# Tuning a minibinder against a fungal YCII-related protein

The starting design is a 92-residue minibinder, and its target is a YCII-related domain-containing protein from Auriculariales, possibly just one domain of it.

Target sequence: MSLPPVTNYLVVAYDVPDSKRPVHREEHLAGAKAAHDDGRLPVAGAMFDEGATKMIGSTMLFKAESLEAVRKIIESDPYYINGVWDKERITILPFFRGY

Starting design: LRFLRRLIRKGRRLLFSKHDDPELKQMFEYPKNQVLEAAESASPEAPEYLKRFKAAVENAGEELGIDVNKAKDAEEPGSFEELFEEALAEVQ

Predicted structure:
Amino acid sequence: MSLPPVTNYLVVAYDVPDSKRPVHREEHLAGAKAAHDDGRLPVAGAMFDEGATKMIGSTMLFKAESLEAVRKIIESDPYYINGVWDKERITILPFFRGY
Amino acid sequence: LRFLRRLIRKGRRLLFSKHDDPELKQMFEYPKNQVLEAAESASPEAPEYLKRFKAAVENAGEELGIDVNKAKDAEEPGSFEELFEEALAEVQ
């Protein structure tokens, strides 16, 4: 019996305007840190506006068994639950690293 | 560029004396480098970059629950807002 293969999934999620990101950021970062330390989230960070003055979204690269597994992770994130991310502007796609 | 350097020092002390936050550090350092480069070259864009730096520091403060324009730091006299106005005059 073998485990399903894992691959990378890229997530790009934009915030709603004037989001409550600051309110939920500590809890989000704690979850992200745990996933990173466990090898499940090799890359994560905030996206900034063009002038780099304000956080406007999130980019994450997950290692997971399926897109559905990543979707469940995203839907349990404090930013999703509390409406920081615009639920209509979340992209989750398989990602094959060239480097 | 006495006042710009004081403004930068004030912002750094307000945001990072008690915090280790890589995203906020980049939020500070990126526009800081832009305004320093513009001011040192006497670029006509220096005032715009200074305003971006002020906004970035204010937004980083908001992420930490700090109003940088009201926060006090005895080791850097003058408010952040007052230093900004002096720095703005300095780069125009």
């Amino acid at each position: 019996m073998s485990l399903p293969p894992v691959t990378n999934y890229l997530v790009v999620a934009y915030d709603v305007p004037d989001s409550k990101r600051p309110v939920h950021r500590e809890e989000h970062l704690a979850g992200a840190k745990a996933a990173h330390d466990d090898g499940r989230l090799p890359v994560a960070g905030a996206m900034f506006d063009e002038g780099a003055t304000k956080m406007i979204g999130s980019t994450m690269l997950f290692k997971a068994e399926s897109l559905e597994a990543v979707r469940k992770i995203i839907e349990s994130d404090p930013y999703y639950i509390n409406g920081v991310w615009d639920k209509e502007r979340i992209t989750i796609l398989p990602f094959f690293r060239g480097y | 560029l006495r006042f710009l350097r004081r403004l930068i020092r004030k912002g750094r002390r307000l945001l990072f004396s008690k915090h280790d936050d890589p995203e906020l550090k980049q939020m500070f350092e990126y526009p800081k480098n832009q305004v320093l480069e513009a001011a040192e070259s006497a670029s006509p864009e220096a005032p715009e970059y200074l305003k971006r730096f002020k906004a970035a520091v204010e937004n980083a403060g908001e992420e930490l629950g700090i109003d940088v324009n009201k926060a006090k730091d005895a080791e850097e006299p003058g408010s952040f807002e007052e230093l900004f106005e002096e720095a703005l005059a300095e780069v125009q």

The binder docks through its second and third helices and a nearby loop. Its Asp21 and Glu23 form salt bridges with target Arg25, and Glu23 also hydrogen-bonds to the backbone of target Ala46. Binder Leu24 lies against target Met55, Met27 against target Phe48 and Thr53, and Tyr30 against target Ala52. On the third helix, binder Ala56 and Asn59 meet target Thr53, while Glu63 rests on target Pro22.

Every structure and outcome here comes from computation, with no laboratory measurement behind it. All mutations are in the binder, and each mutant is compared with the parent sequence, the best design up to that point.

## 1. Met27Ala

Binder Met27, on the second helix, touches target Phe48 and Thr53. What happens when it shrinks to alanine?

Result: The mutant is predicted to bind better and becomes the parent sequence. Ala27 keeps only the Phe48 contact, but binder Asn59 now leans on target Thr53 and Lys54, and Glu63 reaches target Met55. The smaller side chain may let the third helix settle closer in this sequence.

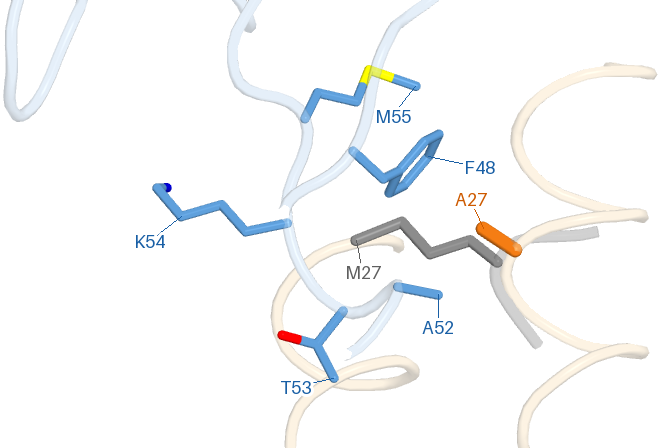
Met27Ala with target Phe48, Thr53, Lys54 and Met55; in close-ups the old side chain is gray, the new one orange and the target's residues blue. Here and below, any dashes link polar atoms that lie close in one sampled model; only those that persist from model to model count as bonds in the text.

## 2. Glu62Gly

Binder Glu62, on the third helix, only grazes target Pro22 and Lys54. What does removing its side chain do?

Result: A weaker binder is expected, so the parent sequence stays. Gly62 still brushes Pro22 but no longer Lys54. Losing a negative charge near that lysine may matter, as may glycine's tendency to loosen helices.

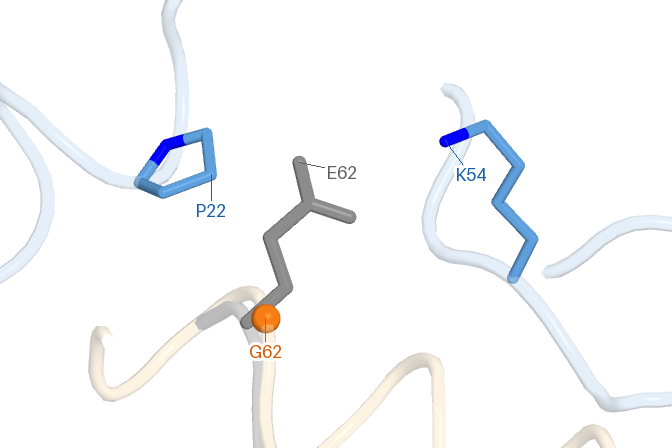
Glu62Gly with target Pro22 and Lys54.

## 3. Glu23Ala + Leu24Phe + Glu62Met

Binder Glu23 pairs with target Arg25, hydrogen-bonds to the Ala46 backbone and lies against Gly45, Ala46 and Met55. Binder Leu24 touches target Arg25 and Met55, and Glu62 skims target Pro22 and Lys54. How do three nonpolar replacements fare?

Result: The mutant is predicted to bind far worse and is dropped. It has no reliable docked position. Alanine cannot make glutamate's polar bonds, but the blame cannot be divided among the mutations.

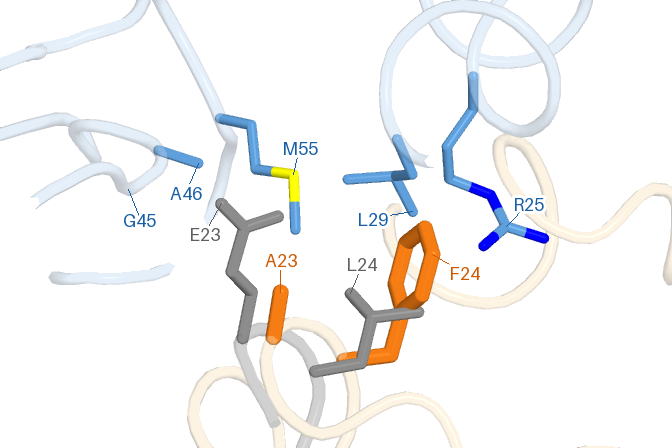
Glu23Ala and Leu24Phe with target Arg25, Gly45, Ala46 and Met55.

## 4. Glu23Met

Binder Glu23 combines polar bonds to target Arg25 and Ala46 with packing against target Gly45, Ala46 and Met55. What does an uncharged side chain of similar length do?

Result: This mutation is predicted to destabilize the complex and is not kept. Met23 preserves the packing but loses the salt bridge and the backbone hydrogen bond. Filling the space is apparently not enough without the carboxylate.

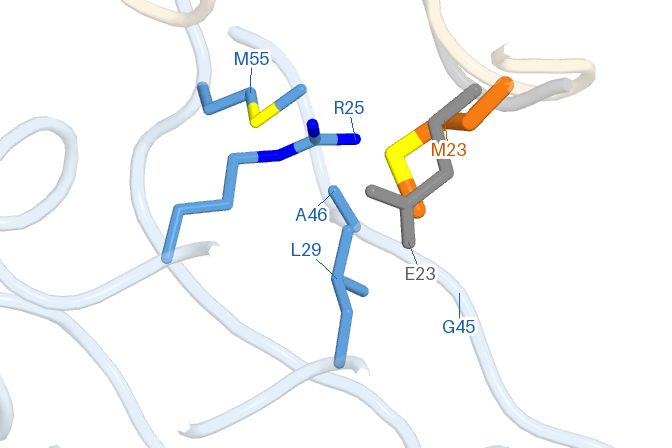
Glu23Met with target Arg25, Gly45, Ala46 and Met55.

## 5. Pro47Val

Binder Pro47, in the third helix, has no lasting contact with the target. Does valine change anything?

Result: Predicted binding is about the same, and the parent sequence is retained. Val47 also stays clear of the target, which probably explains the indifference.

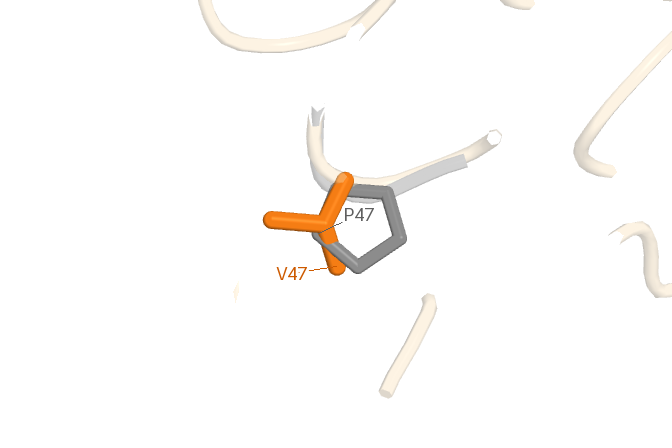
Pro47Val, with no target residue close enough to be drawn.

## 6. Pro31Asn

Binder Pro31, in the second helix, also lacks a steady target contact. What does asparagine do here?

Result: The mutant is expected to be a far stronger binder and becomes the parent sequence. Asn31 hydrogen-bonds to the backbone of target Ala52. A loop's exposed backbone suits an amide partner, and removing a proline may also ease strain in the helix.

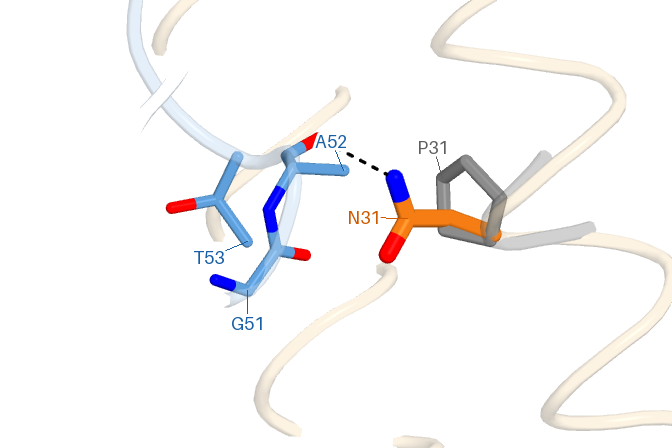
Pro31Asn with target Gly51, Ala52 and Thr53.

## 7. Leu24Met + Ala56Pro + Asn59Arg

Binder Leu24 touches target Arg25 and Met55, and Ala56 touches target Thr53. Binder Asn59 hydrogen-bonds to that threonine's backbone and lies against it and target Lys54. What follows when all three change?

Result: Predicted binding is far worse, with no dependable placement on the target, and the mutant is discarded. Proline could disturb the third helix, and arginine could be repelled by target Lys54, but neither effect is isolated.

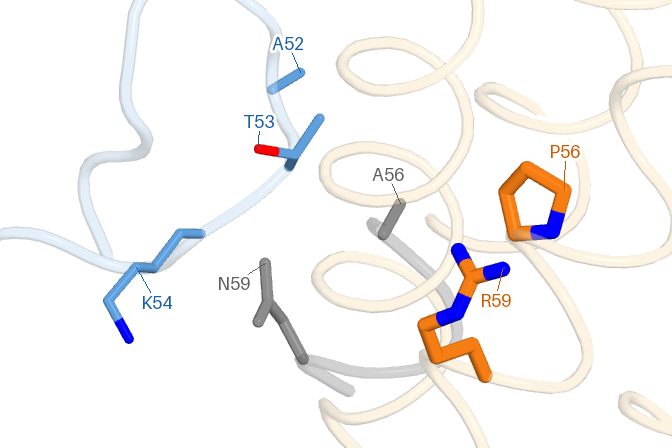
Asn59Arg and Ala56Pro, laid onto the parent sequence's pose, with target Ala52, Thr53 and Lys54.

## 8. Ala27Met + Gln34Arg + Tyr49Asp

Binder Ala27 touches target Phe48, while Gln34 on the second helix and Tyr49 on the third have no regular target contact. What comes of restoring methionine and adding two charges?

Result: The combination is predicted to stabilize the complex and becomes the parent sequence. Arg34 hydrogen-bonds to the backbone of target Gly51, Met27 touches target Phe48, and Asp49 stays off the interface. Binder Asn59 loses target Lys54. Arginine's reach to the loop is a plausible benefit, though no single mutation can be credited.

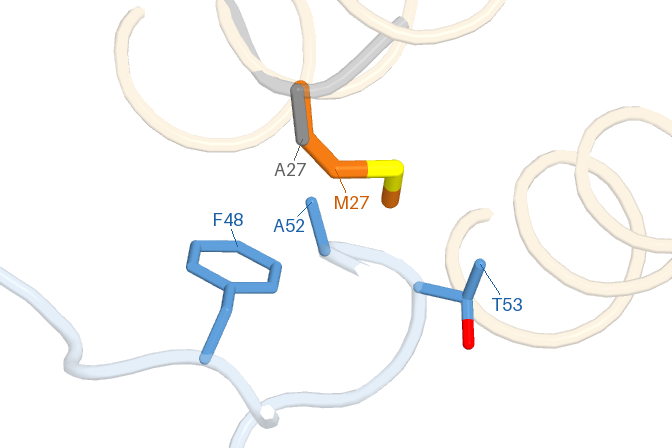
Ala27Met with target Phe48, Ala52 and Thr53.

## 9. Asn31Leu + Ala55Lys + Glu63Val

Binder Asn31 bonds to the target Ala52 backbone, and binder Ala55 grazes target Thr53. Binder Glu63 now forms a salt bridge with target Arg25 and also touches Arg21, Pro22 and Met55. How does the complex respond to these replacements?

Result: A much weaker binder is expected, with no trustworthy pose, so the parent sequence stands. Leucine and valine cannot supply the side-chain hydrogen bond and salt bridge, a likely but unseparated part of the loss.

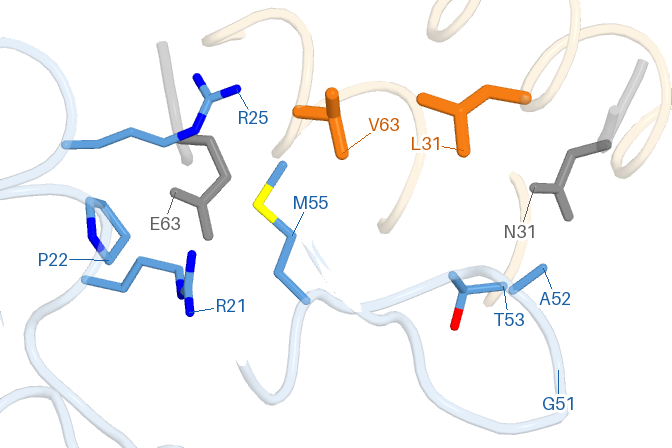
Glu63Val and Asn31Leu, laid onto the parent sequence's pose, with target Arg21, Pro22, Arg25 and Ala52.

## 10. Ala55Thr

Binder Ala55, on the third helix, makes only glancing contact with target Thr53. What does threonine do in its place?

Result: Predicted binding is essentially unchanged, and the mutation is not carried forward. Thr55 touches the target just as lightly, suggesting room for a small substitution at this edge.

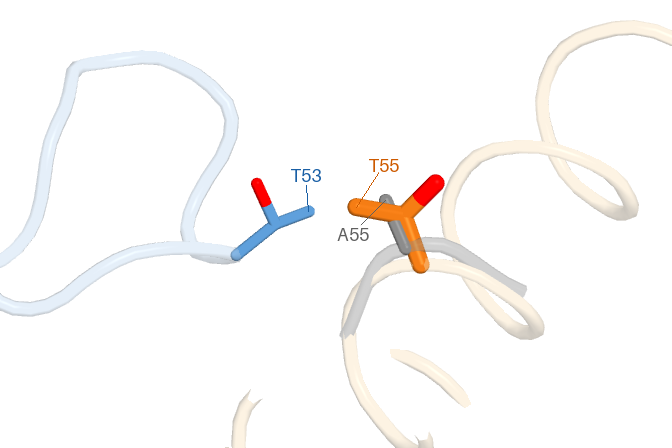
Ala55Thr with target Thr53.

## 11. Asp21Tyr

Binder Asp21, in a loop, forms a salt bridge with target Arg25. What happens with an aromatic ring there?

Result: The mutant is predicted to bind far worse and is set aside. Tyr21 lies against Arg25 without pairing charges, and binder Glu23 loses its own salt bridge to that arginine. Binder Leu24 slips off target Arg25, and Glu62 off target Pro22. New contacts from Glu23 to target Phe48 and Met27 to target Thr53 do not compensate. Aspartate probably helps hold the arginine in place for its neighbours.

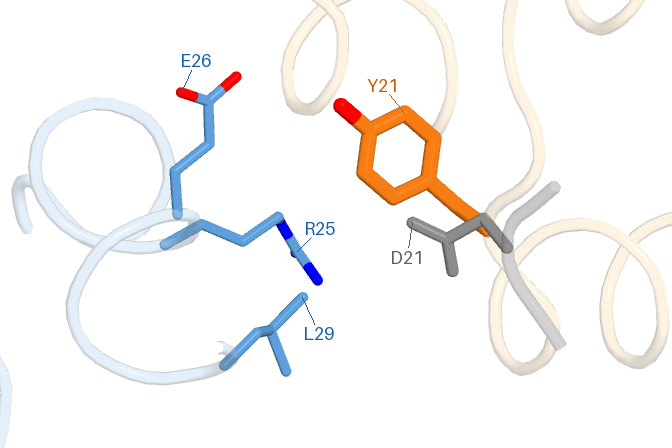
Asp21Tyr with target Arg25, Glu26 and Leu29.

## 12. Leu24Phe + Ala56Asn + Asn59Ala

Binder Leu24 sits against target Arg25 and Met55, while Ala56 and Asn59 meet target Thr53, the latter with a backbone hydrogen bond. What if the first two grow and the third shrinks?

Result: These mutations are predicted to destabilize the complex greatly and are not adopted. No convincing docked arrangement emerges. Crowding and the missing amide at position 59 are both possible causes.

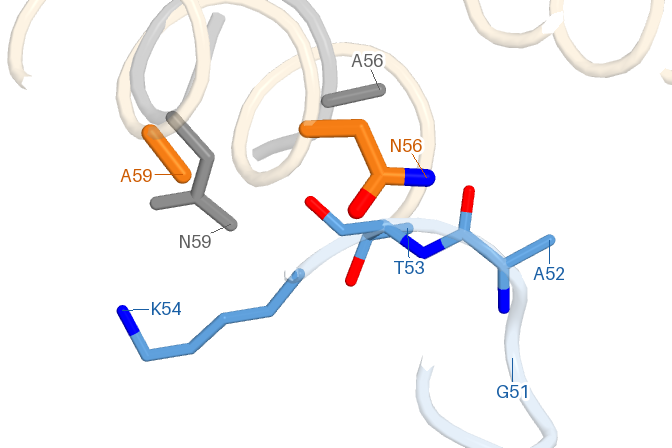
Asn59Ala and Ala56Asn, laid onto the parent sequence's pose, with target Ala52, Thr53 and Lys54.

## 13. Asn31Leu + Glu62Arg + Leu64Ile

Binder Asn31 bonds to the target Ala52 backbone, Glu62 now rests on target Pro22, and Leu64 brushes target Arg25. How does this trio fare?

Result: The mutant is expected to be a far weaker binder, and the parent sequence remains. Its position on the target is uncertain. Losing the amide and reversing a charge beside a basic patch could each contribute.

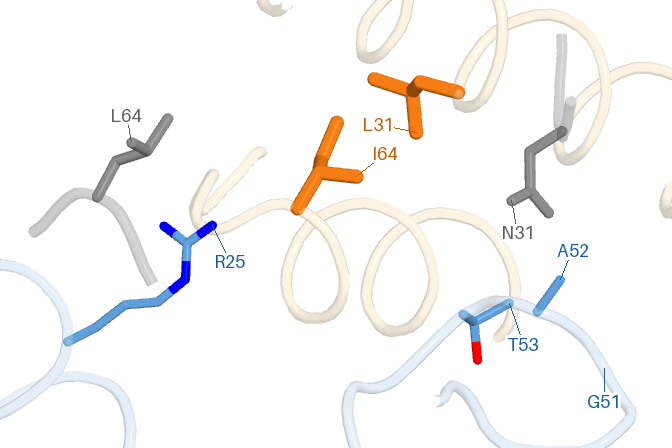
Asn31Leu and Leu64Ile, laid onto the parent sequence's pose, with target Arg25 and Ala52.

## 14. Leu24Met

Binder Leu24, on the second helix, contacts target Arg25 and Met55. What does methionine do on its own?

Result: Predicted binding is far worse, so leucine stays. Met24 keeps only Met55, while binder Glu63 loses its packing against target Arg25 and Glu62 leaves target Pro22. Leucine's compact, branched shape seems to matter beyond its hydrophobicity. This mutation may also account for much of the loss in mutant 7.

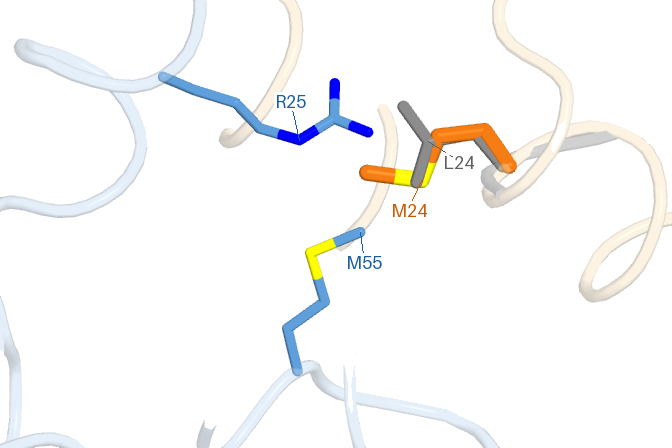
Leu24Met with target Arg25 and Met55.

## 15. Glu62Tyr

Binder Glu62 lies against target Pro22. How does tyrosine compare?

Result: The mutant is predicted to bind much worse and is not kept. Tyr62 still touches Pro22, so the contacts do not explain the drop. Both tyrosine and the earlier glycine remove a negative charge, which may be useful near this basic surface.

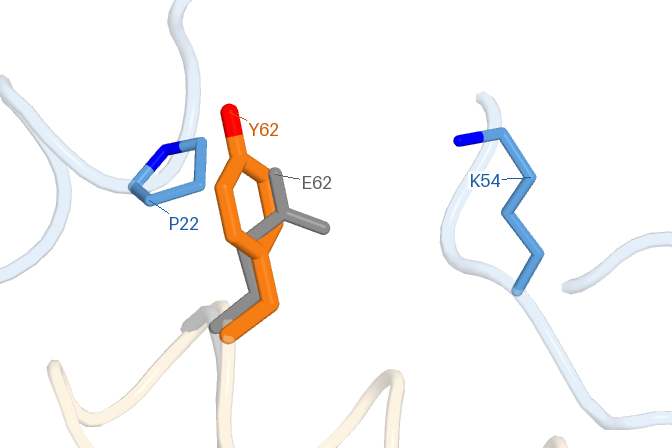
Glu62Tyr with target Pro22 and Lys54.

## 16. Leu24Tyr + Arg52Thr + Ala56Gly

Binder Leu24 touches target Arg25 and Met55. On the third helix, binder Arg52 skims target Gly51 and Thr53, and Ala56 rests on Thr53. What do these replacements do together?

Result: A far weaker binder is expected, without a reliable pose, and the parent sequence is unchanged. Tyrosine may fit leucine's space poorly and glycine may loosen the helix, but their shares are unknown.

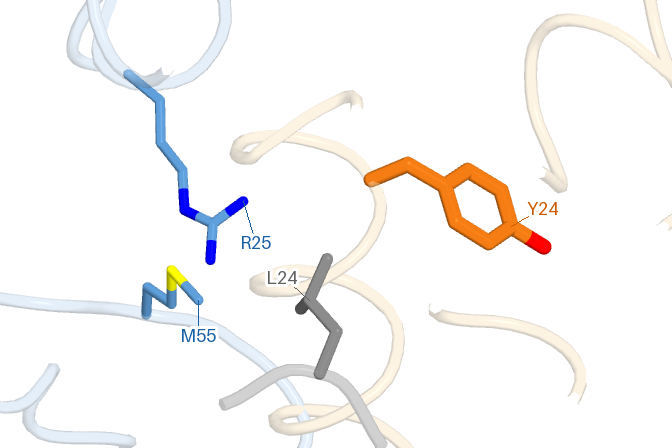
Leu24Tyr, laid onto the parent sequence's pose, with target Arg25 and Met55.

## What the target wants from a binder

The best design is mutant 8, which has a confidently modelled interface and is predicted to bind far better than the start. It carries Pro31Asn + Gln34Arg + Tyr49Asp, with position 27 back to methionine.

Final design: LRFLRRLIRKGRRLLFSKHDDPELKQMFEYNKNRVLEAAESASPEAPEDLKRFKAAVENAGEELGIDVNKAKDAEEPGSFEELFEEALAEVQ

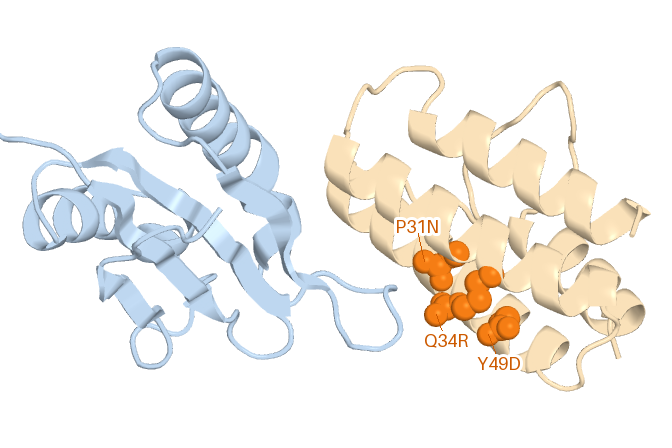
The whole final complex, with the target pale blue, the binder pale orange and the side chains that differ from the start as orange spheres.

The predictions favor acidic side chains around target Arg25. Binder Asp21, Glu23 and Glu63 all pair with it, and single mutations support the first two. Glutamate is also preferred at binder position 62, beside target Pro22. Leucine suits position 24, against target Arg25 and Met55, while either alanine or methionine at position 27 can meet target Phe48.

Along the target loop from Gly51 to Thr53, the predictions favor side chains that hydrogen-bond to backbone. Binder Asn31 has the clearest support, while Arg34 and Asn59 are varied only alongside other mutations. Binder Tyr30 and the small Ala56 add packing there, and positions 47 and 55 tolerate the substitutions tried.

The predictions argue against trading the acids for uncharged residues, replacing Leu24 even with similarly hydrophobic methionine, and leaving proline at position 31.